Substitutions in a nanobody designed against a mycobacterial TetR family regulator

Target, a TetR family transcriptional regulator from Mycobacterium: MSNVLDAISTEHRPVIEQELENRNPALFDELRRTEKPTNEQSDAVIDLLSDALMKTFGPDWVPNDYGLKIERAIDAYLETWPIYR

Starting binder, a nanobody (VHH): EVQLVESGGGVVQPGGSLRLSCAASGFTLSSFSNYWYRQAAGIERELIASISRKDRAHYVDSVKGRFTISRDNSENTMYLQMNSLRAEDTGLYYCAAFGSAEGSDDLTYYWGQGTLVTVSS

A model of the two together, with the target as the first chain:
């Protein structure tokens, strides 16, 4: 019954869910029905989060507070679901 | 002493290649996410590539397929391989390392001083 997102730490899960819902709700629905992601699904999550992170860089060329949350969430996702190639 | 030092910049013809290096001392590069930026004259500095603590690379569209970021943790050094260079790639290239502790708003950041890349016809 545990889905892909349930395995991610509760601290980092909300920002992942928020970005999925906003940017790729179909993928969000897939991950809620899946116990283990495919490499392709994980690639899509990380690409989505990385794009969002890059948009948080301001005039001082560092991420804002939300961007830092995204950066940590990328690490948390990959800690939970490593992508082996 | 804590430093990031870029090297490998130079003058190259369009279509040519360069490999930039970013050597870290005084801290472990892979403890942070690492980034390459570039800045052309009269333009804001732009992020072009990143590599995460878990070795995941990401690129902006303008360099995808032409540039490759990598990191050699045993040498504490990050690289940017730049192929198929164009005139618009001319600029000052900076490396950076950023991160913060879990649950902290304190951003730790290190910047290099830049290495100049000139793509001239």

The site is a largely helical, acidic surface with hydrophobic patches. The binder's CDR2 faces the target's Asp43, Asp47, Asp51, Glu71, Asp75 and Glu79, along with Ile46, Leu78 and Ile83. A target loop carrying Phe57, Trp61, Val62 and Pro63 is covered by the binder's Tyr35 in CDR1, Phe98 and Leu107 in CDR3, and framework residues Tyr37, Arg45, Leu47 and Trp111.

Every structure and outcome here is a computed prediction, untested by experiment. Residues are numbered sequentially along each chain, not by an antibody scheme. All substitutions are in the binder, and each round is built on and compared with the current lead, initially the starting design.

Round 1 tries Lys54His + Ala101Gly, and predicted binding is weaker. Lys54 in CDR2 lies against the target's Leu78 and forms a salt bridge with Glu79, while Ala101 in CDR3 has no stable partner. The variant cannot be placed reliably on the target. A shorter, mostly neutral histidine would probably give up the salt bridge, but the glycine may also contribute by loosening CDR3.

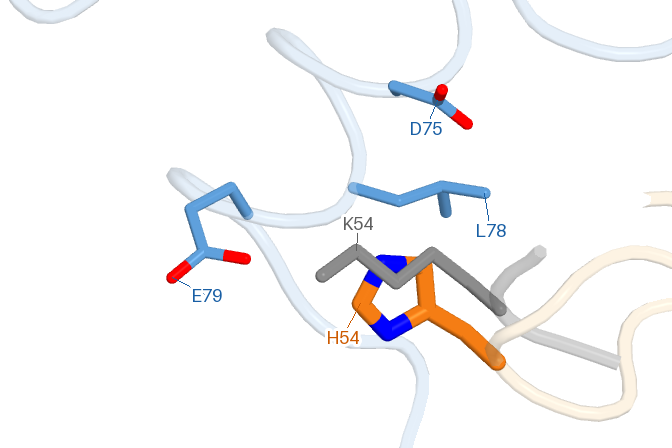
Lys54His, with the old side chain in gray, the new one in orange, and target residues Asp75, Leu78 and Glu79 in blue. The close-ups each come from a single predicted structure, whose polar contacts are dashed; the text follows the consensus of the predictions, so the two can differ.

Round 2, Arg56Tyr + Ser104Thr, gives stronger predicted binding. Arg56 in CDR2 pairs with the target's Asp43 and touches Ile46 and Ile83. Tyrosine keeps both isoleucine contacts, rests against Asp43, and replaces the salt bridge with hydrogen bonds to the Asp43 backbone and to Asp47. In CDR3, Thr104 lacks the backbone hydrogen bond that serine makes to the target's Arg72. A ring tipped with a hydroxyl plausibly suits the mixed hydrophobic and acidic patch, though neither substitution is tested alone. Both pass into the current lead.

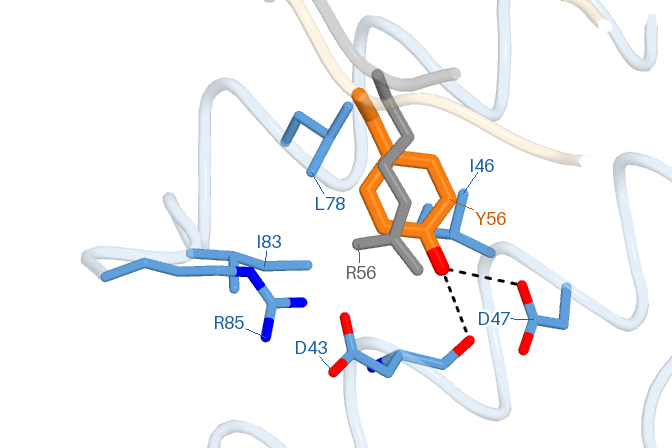
Arg56Tyr among target residues Asp43, Ile46, Asp47, Leu78 and Ile83.

In round 3, Arg53His + His58Arg weakens predicted binding. Both positions are in CDR2. Arg53 forms salt bridges with the target's Glu71 and Asp75, and His58 hydrogen-bonds to Asp51 while sitting against Asp47, Ser50 and Met54. The variant has no dependable pose, so its new contacts are unknown and either substitution could be responsible.

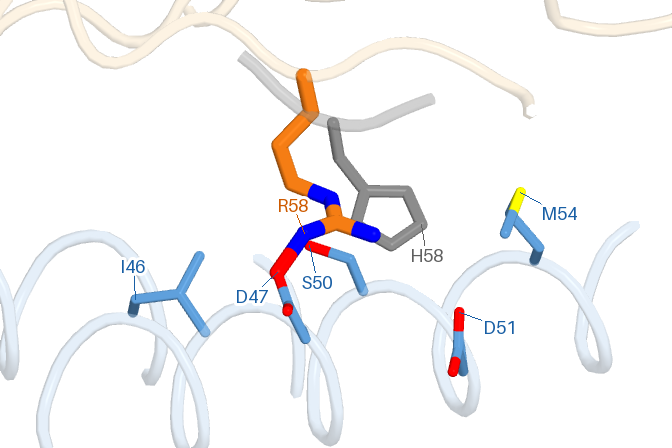
His58Arg with target residues Asp47, Ser50, Asp51 and Met54.

Round 4 brings Arg53Gln + Tyr109Trp, and predicted binding is much weaker. Tyr109 in CDR3 only grazes the target's Val62, whereas Arg53 engages Glu71 and Asp75 through a charge that glutamine lacks. Losing that charge is the likelier cause, but the variant's placement is uncertain and the bulky tryptophan cannot be ruled out.

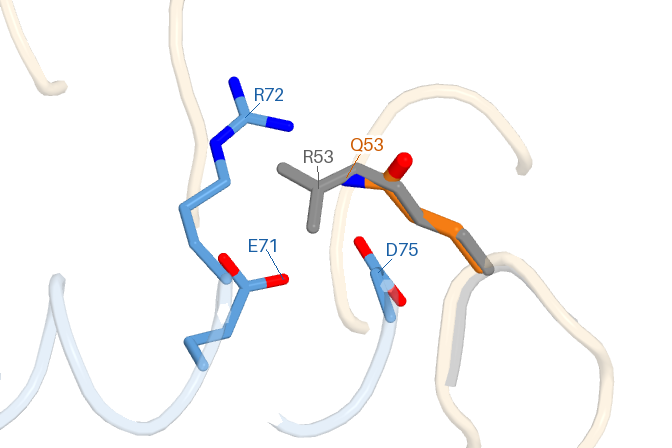
Arg53Gln, laid onto the earlier design's pose, near target residues Glu71, Arg72 and Asp75.

With His58Arg + Ser100Trp in round 5, predicted binding is weaker. Arg58 touches the target's Ile46 and Ser50 but loses histidine's hold on Asp47, Asp51 and Met54. In CDR3, Trp100 leans on the target's Leu68 and Arg72, where serine only brushes Arg72. The binder's Arg53 also loses its salt bridge to Glu71. The added bulk does not appear to repay the disruption in CDR2.

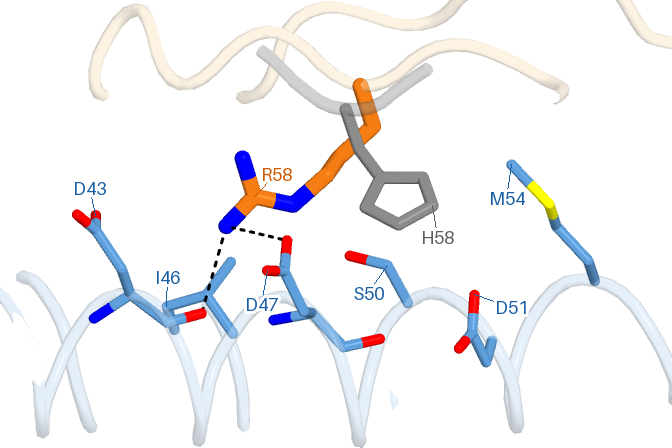
His58Arg beside target residues Ile46, Asp47, Ser50, Asp51 and Met54.

Round 6 tests Gly99His, which leaves predicted binding about the same. This CDR3 glycine lies just within reach of the target's Glu71, and histidine finds no lasting partner. Elsewhere, the binder's Phe98 meets Val62 and its Thr104 backbone bonds to Arg72, with no net benefit. The current lead keeps glycine.

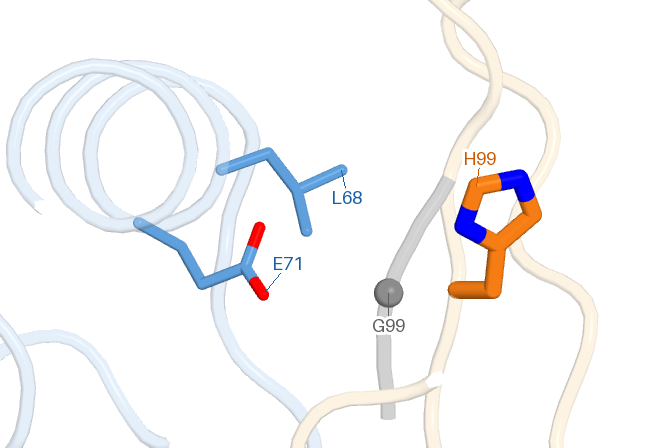
Gly99His with target residues Leu68 and Glu71.

Gly99Glu, in round 7, makes little difference to predicted binding. Glutamate forms no steady contact with the target either. An acid might be expected to repel the target's Glu71, so the result suggests that the side chain can stay clear of it. The substitution is not kept.

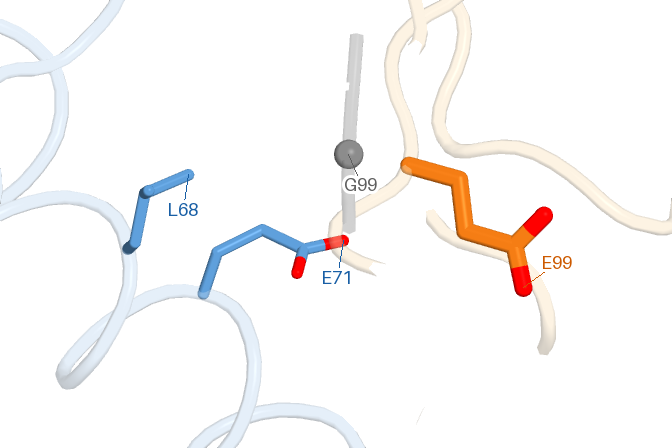
Gly99Glu with target residues Leu68 and Glu71.

Round 8 introduces Tyr35Arg, and binding is predicted to be weaker. Tyr35 in CDR1 rests against the target's Phe57, and with arginine there no trustworthy pose emerges. A flexible, charged side chain is probably a poor replacement for an aromatic ring next to this hydrophobic residue, however acidic the target is overall.

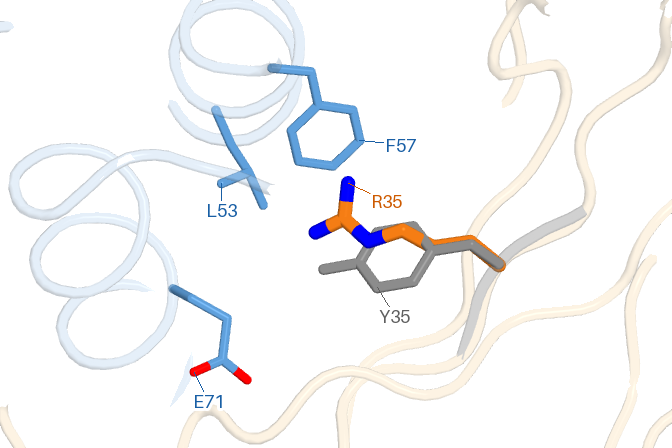
Tyr35Arg, laid onto the earlier design's pose, near target residues Leu53, Phe57 and Glu71.

After Tyr109Phe in round 9, predicted binding is essentially unchanged. Without its hydroxyl, the ring sits more fully against the target's Val62. Neither the hydroxyl nor the closer contact seems to count for much, and the current lead stays as it is.

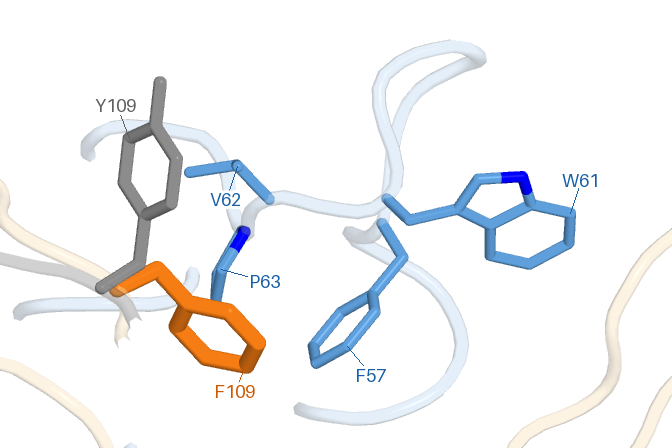
Tyr109Phe by target residues Phe57, Trp61, Val62 and Pro63.

Round 10 combines His58Arg + Gly99Tyr, and predicted binding comes out weaker. Arg58 touches and hydrogen-bonds to the target's Ser50 but gives up Asp47, Asp51 and Met54, while Tyr99 makes no stable contact. The target's Glu71 gains a hydrogen bond from the binder's Tyr35 and loses its salt bridge with Arg53. Every variant carrying Arg58 fares worse, which suggests that the compact histidine fits better, although another substitution is always present.

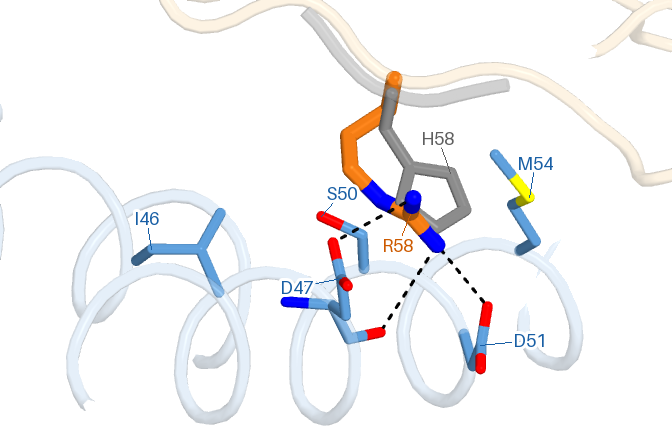
His58Arg and target residues Ile46, Asp47, Ser50, Asp51 and Met54.

In round 11, Ala101Trp leaves predicted binding level with the current lead. Alanine has no steady contact, and even the much larger tryptophan only skims the target's Arg72. This CDR3 position appears to lie at the margin of the interface, and alanine stays.

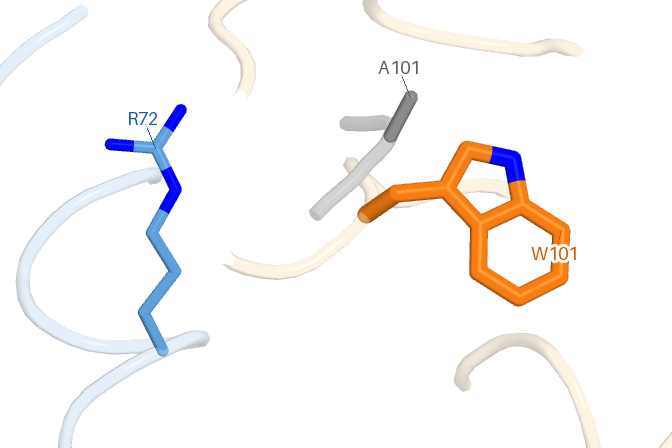
Ala101Trp near target residue Arg72.

Round 12, Thr104Ser + Tyr109Ala, yields about the same predicted binding and is not carried forward. Neither threonine nor serine at 104 holds the target here, and Ala109 grazes the target's Val62 as tyrosine does, so the ring seems dispensable. Restoring Ser104 at no evident cost also points to Tyr56 as the source of the gain in round 2, though the accompanying alanine leaves some doubt.

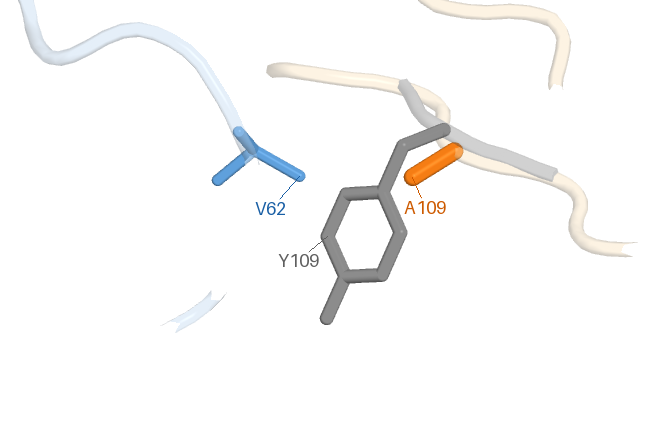
Tyr109Ala near target residue Val62.

Round 13 makes the single substitution Arg53Tyr, and predicted binding is far weaker. The variant has no reliable pose, but tyrosine cannot reproduce arginine's salt bridges with the target's Glu71 and Asp75. Histidine, glutamine and tyrosine at 53 all appear in poorer designs, consistent with a need for a long, positively charged side chain.

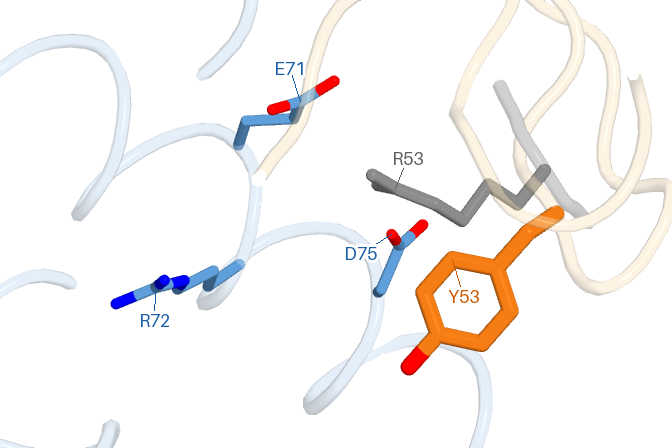
Arg53Tyr with target residues Glu71, Arg72 and Asp75.

Gly99Leu + Ser100Gly, in round 14, results in weaker predicted binding. Leu99 finds no steady partner, and Gly100 brushes the target's Arg72 much as serine does. The losses lie elsewhere: the binder's Arg53 lets go of Glu71, which bonds to Tyr35 instead, and its Leu107 leaves Val62. Moving the glycine may alter the shape of CDR3 and unsettle its neighbors.

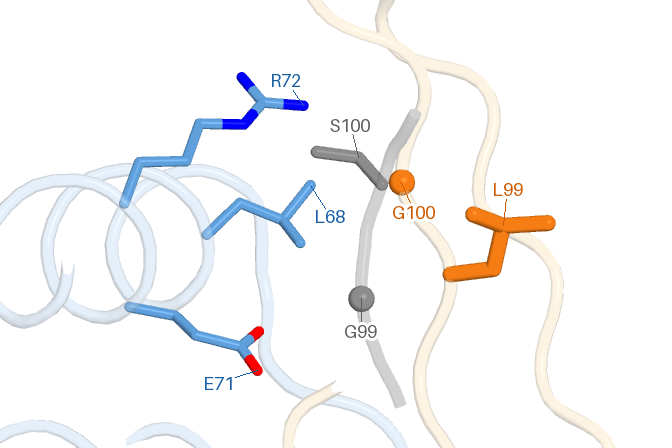
Gly99Leu + Ser100Gly with target residues Leu68, Glu71 and Arg72.

Round 15 tries Ser100Leu alone, and predicted binding weakens. Leucine lies against the target's Leu68 and Arg72, making more local contact than serine. However, the binder's Arg53 no longer nestles against Asp75, and its Leu107 loses Val62. As with tryptophan at this position, the new contact seems to come at the expense of existing ones.

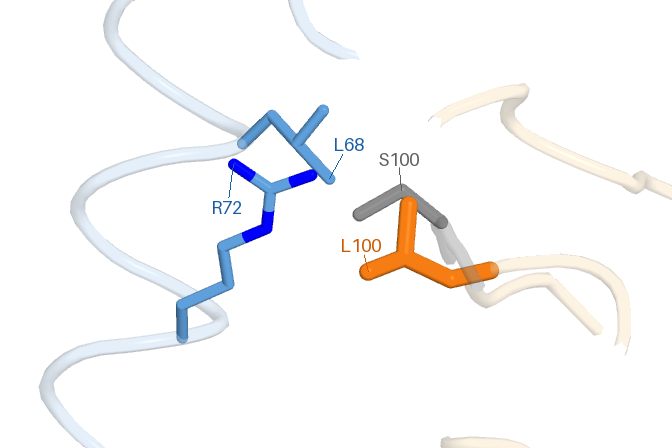
Ser100Leu beside target residues Leu68 and Arg72.

For Lys54Trp + Ser100Asp in round 16, the prediction is weaker binding. Trp54 covers the target's Leu78 and Glu79 but cannot form lysine's salt bridge, and Asp100 only grazes Arg72 without pairing with it. The binder's Tyr37 loses its hydrogen bond to the Trp61 backbone, and Leu107 again comes off Val62. Either substitution could be the cause. Still, every replacement of Ser100, large or small, accompanies losses elsewhere, so serine may help CDR3 sit properly.

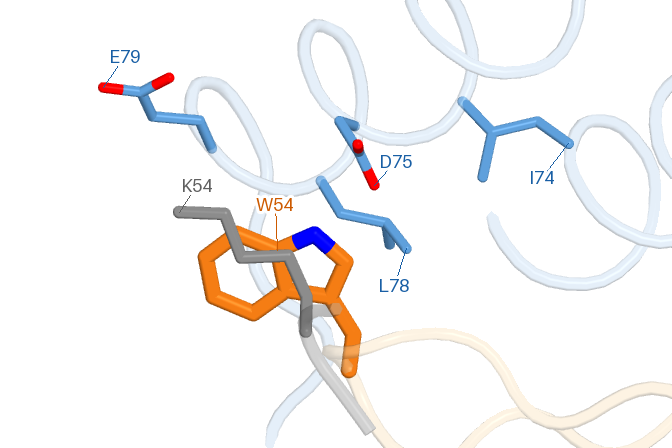
Lys54Trp among target residues Ile74, Asp75, Leu78 and Glu79.

Round 17 tests Phe98Met, and predicted binding is much stronger. In CDR3, Phe98 contacts the target's Phe57 and Pro63, whereas methionine settles against Val62. CDR2 gains as well: Lys54 reaches the target's Asp75, and Tyr56 adds a hydrogen bond to Asp43 and contact with Leu78. A slimmer, flexible hydrophobic side chain may let the whole binder seat better, though similar contacts arise in earlier rounds without benefit and do not fully explain so large a gain. Met98 joins the current lead.

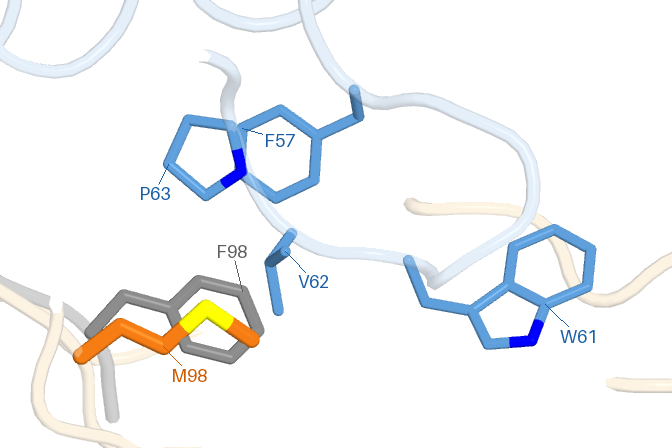
Phe98Met by target residues Phe57, Trp61, Val62 and Pro63.

In round 18, Tyr109Gln strengthens predicted binding and is kept. With Met98 present, Tyr109 presses against the target's Val62, while glutamine touches it only lightly. The contacts do not explain the gain. Phenylalanine and alanine make little difference in the earlier background, so the benefit may be particular to glutamine or may depend on Met98.

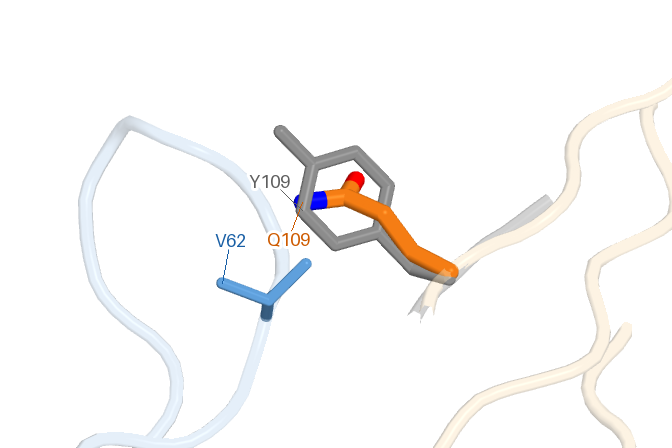
Tyr109Gln near target residue Val62.

Round 19 applies Gly99His to the current lead, and predicted binding is much weaker. Glycine lies close to the target's Leu68 and Glu71, while histidine holds neither. The binder's backbone at 101 and 104 gains hydrogen bonds to Arg72, but its Ser33 and Tyr37 lose close packing with Glu71 and Trp61 respectively, and Tyr56 loses a hydrogen bond to Asp43. The same substitution is neutral in round 6, so the design with Met98 and Gln109 may leave less room for a side chain here.

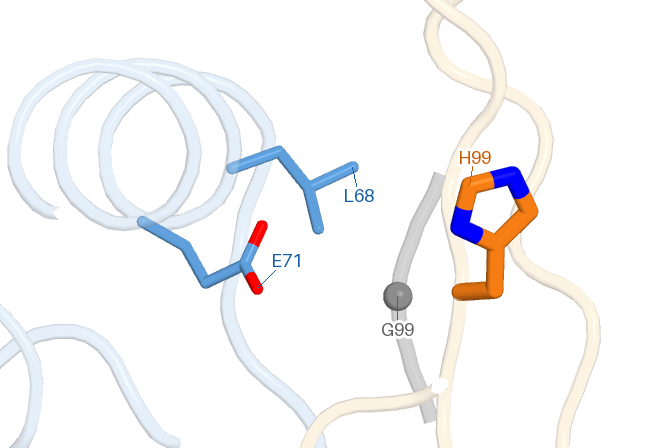
Gly99His beside target residues Leu68 and Glu71.

The best design overall comes from round 18 and carries Arg56Tyr + Phe98Met + Ser104Thr + Tyr109Gln. Its predicted binding is much stronger than that of the starting design, and its interface is modelled with confidence.

Final sequence: EVQLVESGGGVVQPGGSLRLSCAASGFTLSSFSNYWYRQAAGIERELIASISRKDYAHYVDSVKGRFTISRDNSENTMYLQMNSLRAEDTGLYYCAAMGSAEGTDDLTQYWGQGTLVTVSS

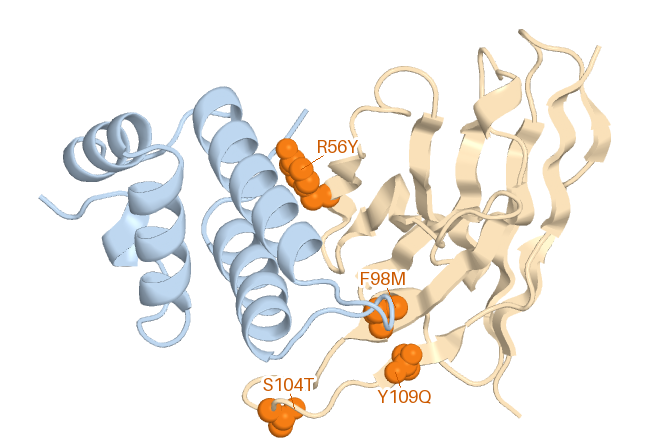
The whole final complex, with the target in pale blue, the binder in pale orange, and the side chains that differ from the start as orange spheres.

Against the target's acidic helices, the predictions favor a CDR2 that combines well-placed charge with polar rings. The clearest requirement is the binder's Arg53, which pairs with Glu71 and Asp75. Tyrosine at 56 bonds to the target's Asp43 and Asp47 while covering Ile46, Leu78 and Ile83, and histidine at 58 bonds to Asp47 and Asp51. Lysine appears preferable at 54, although it is only replaced in paired substitutions and its salt bridge is absent from the final model.

Around the target's Phe57, Trp61 and Val62, the predictions favor an aromatic residue at binder position 35 and flexible, hydrophobic methionine at 98, supported by the unchanged Tyr37, Arg45, Leu47, Leu107 and Trp111. Alongside Met98, CDR3 does best with glycine at 99, serine at 100 and glutamine at 109, while 101 and 104 seem to matter little. The predictions argue against removing the charge at 53, placing arginine at 35 or 58 simply because the target is acidic, and adding bulk at 99 or 100, where a larger side chain can cost contacts elsewhere in the interface.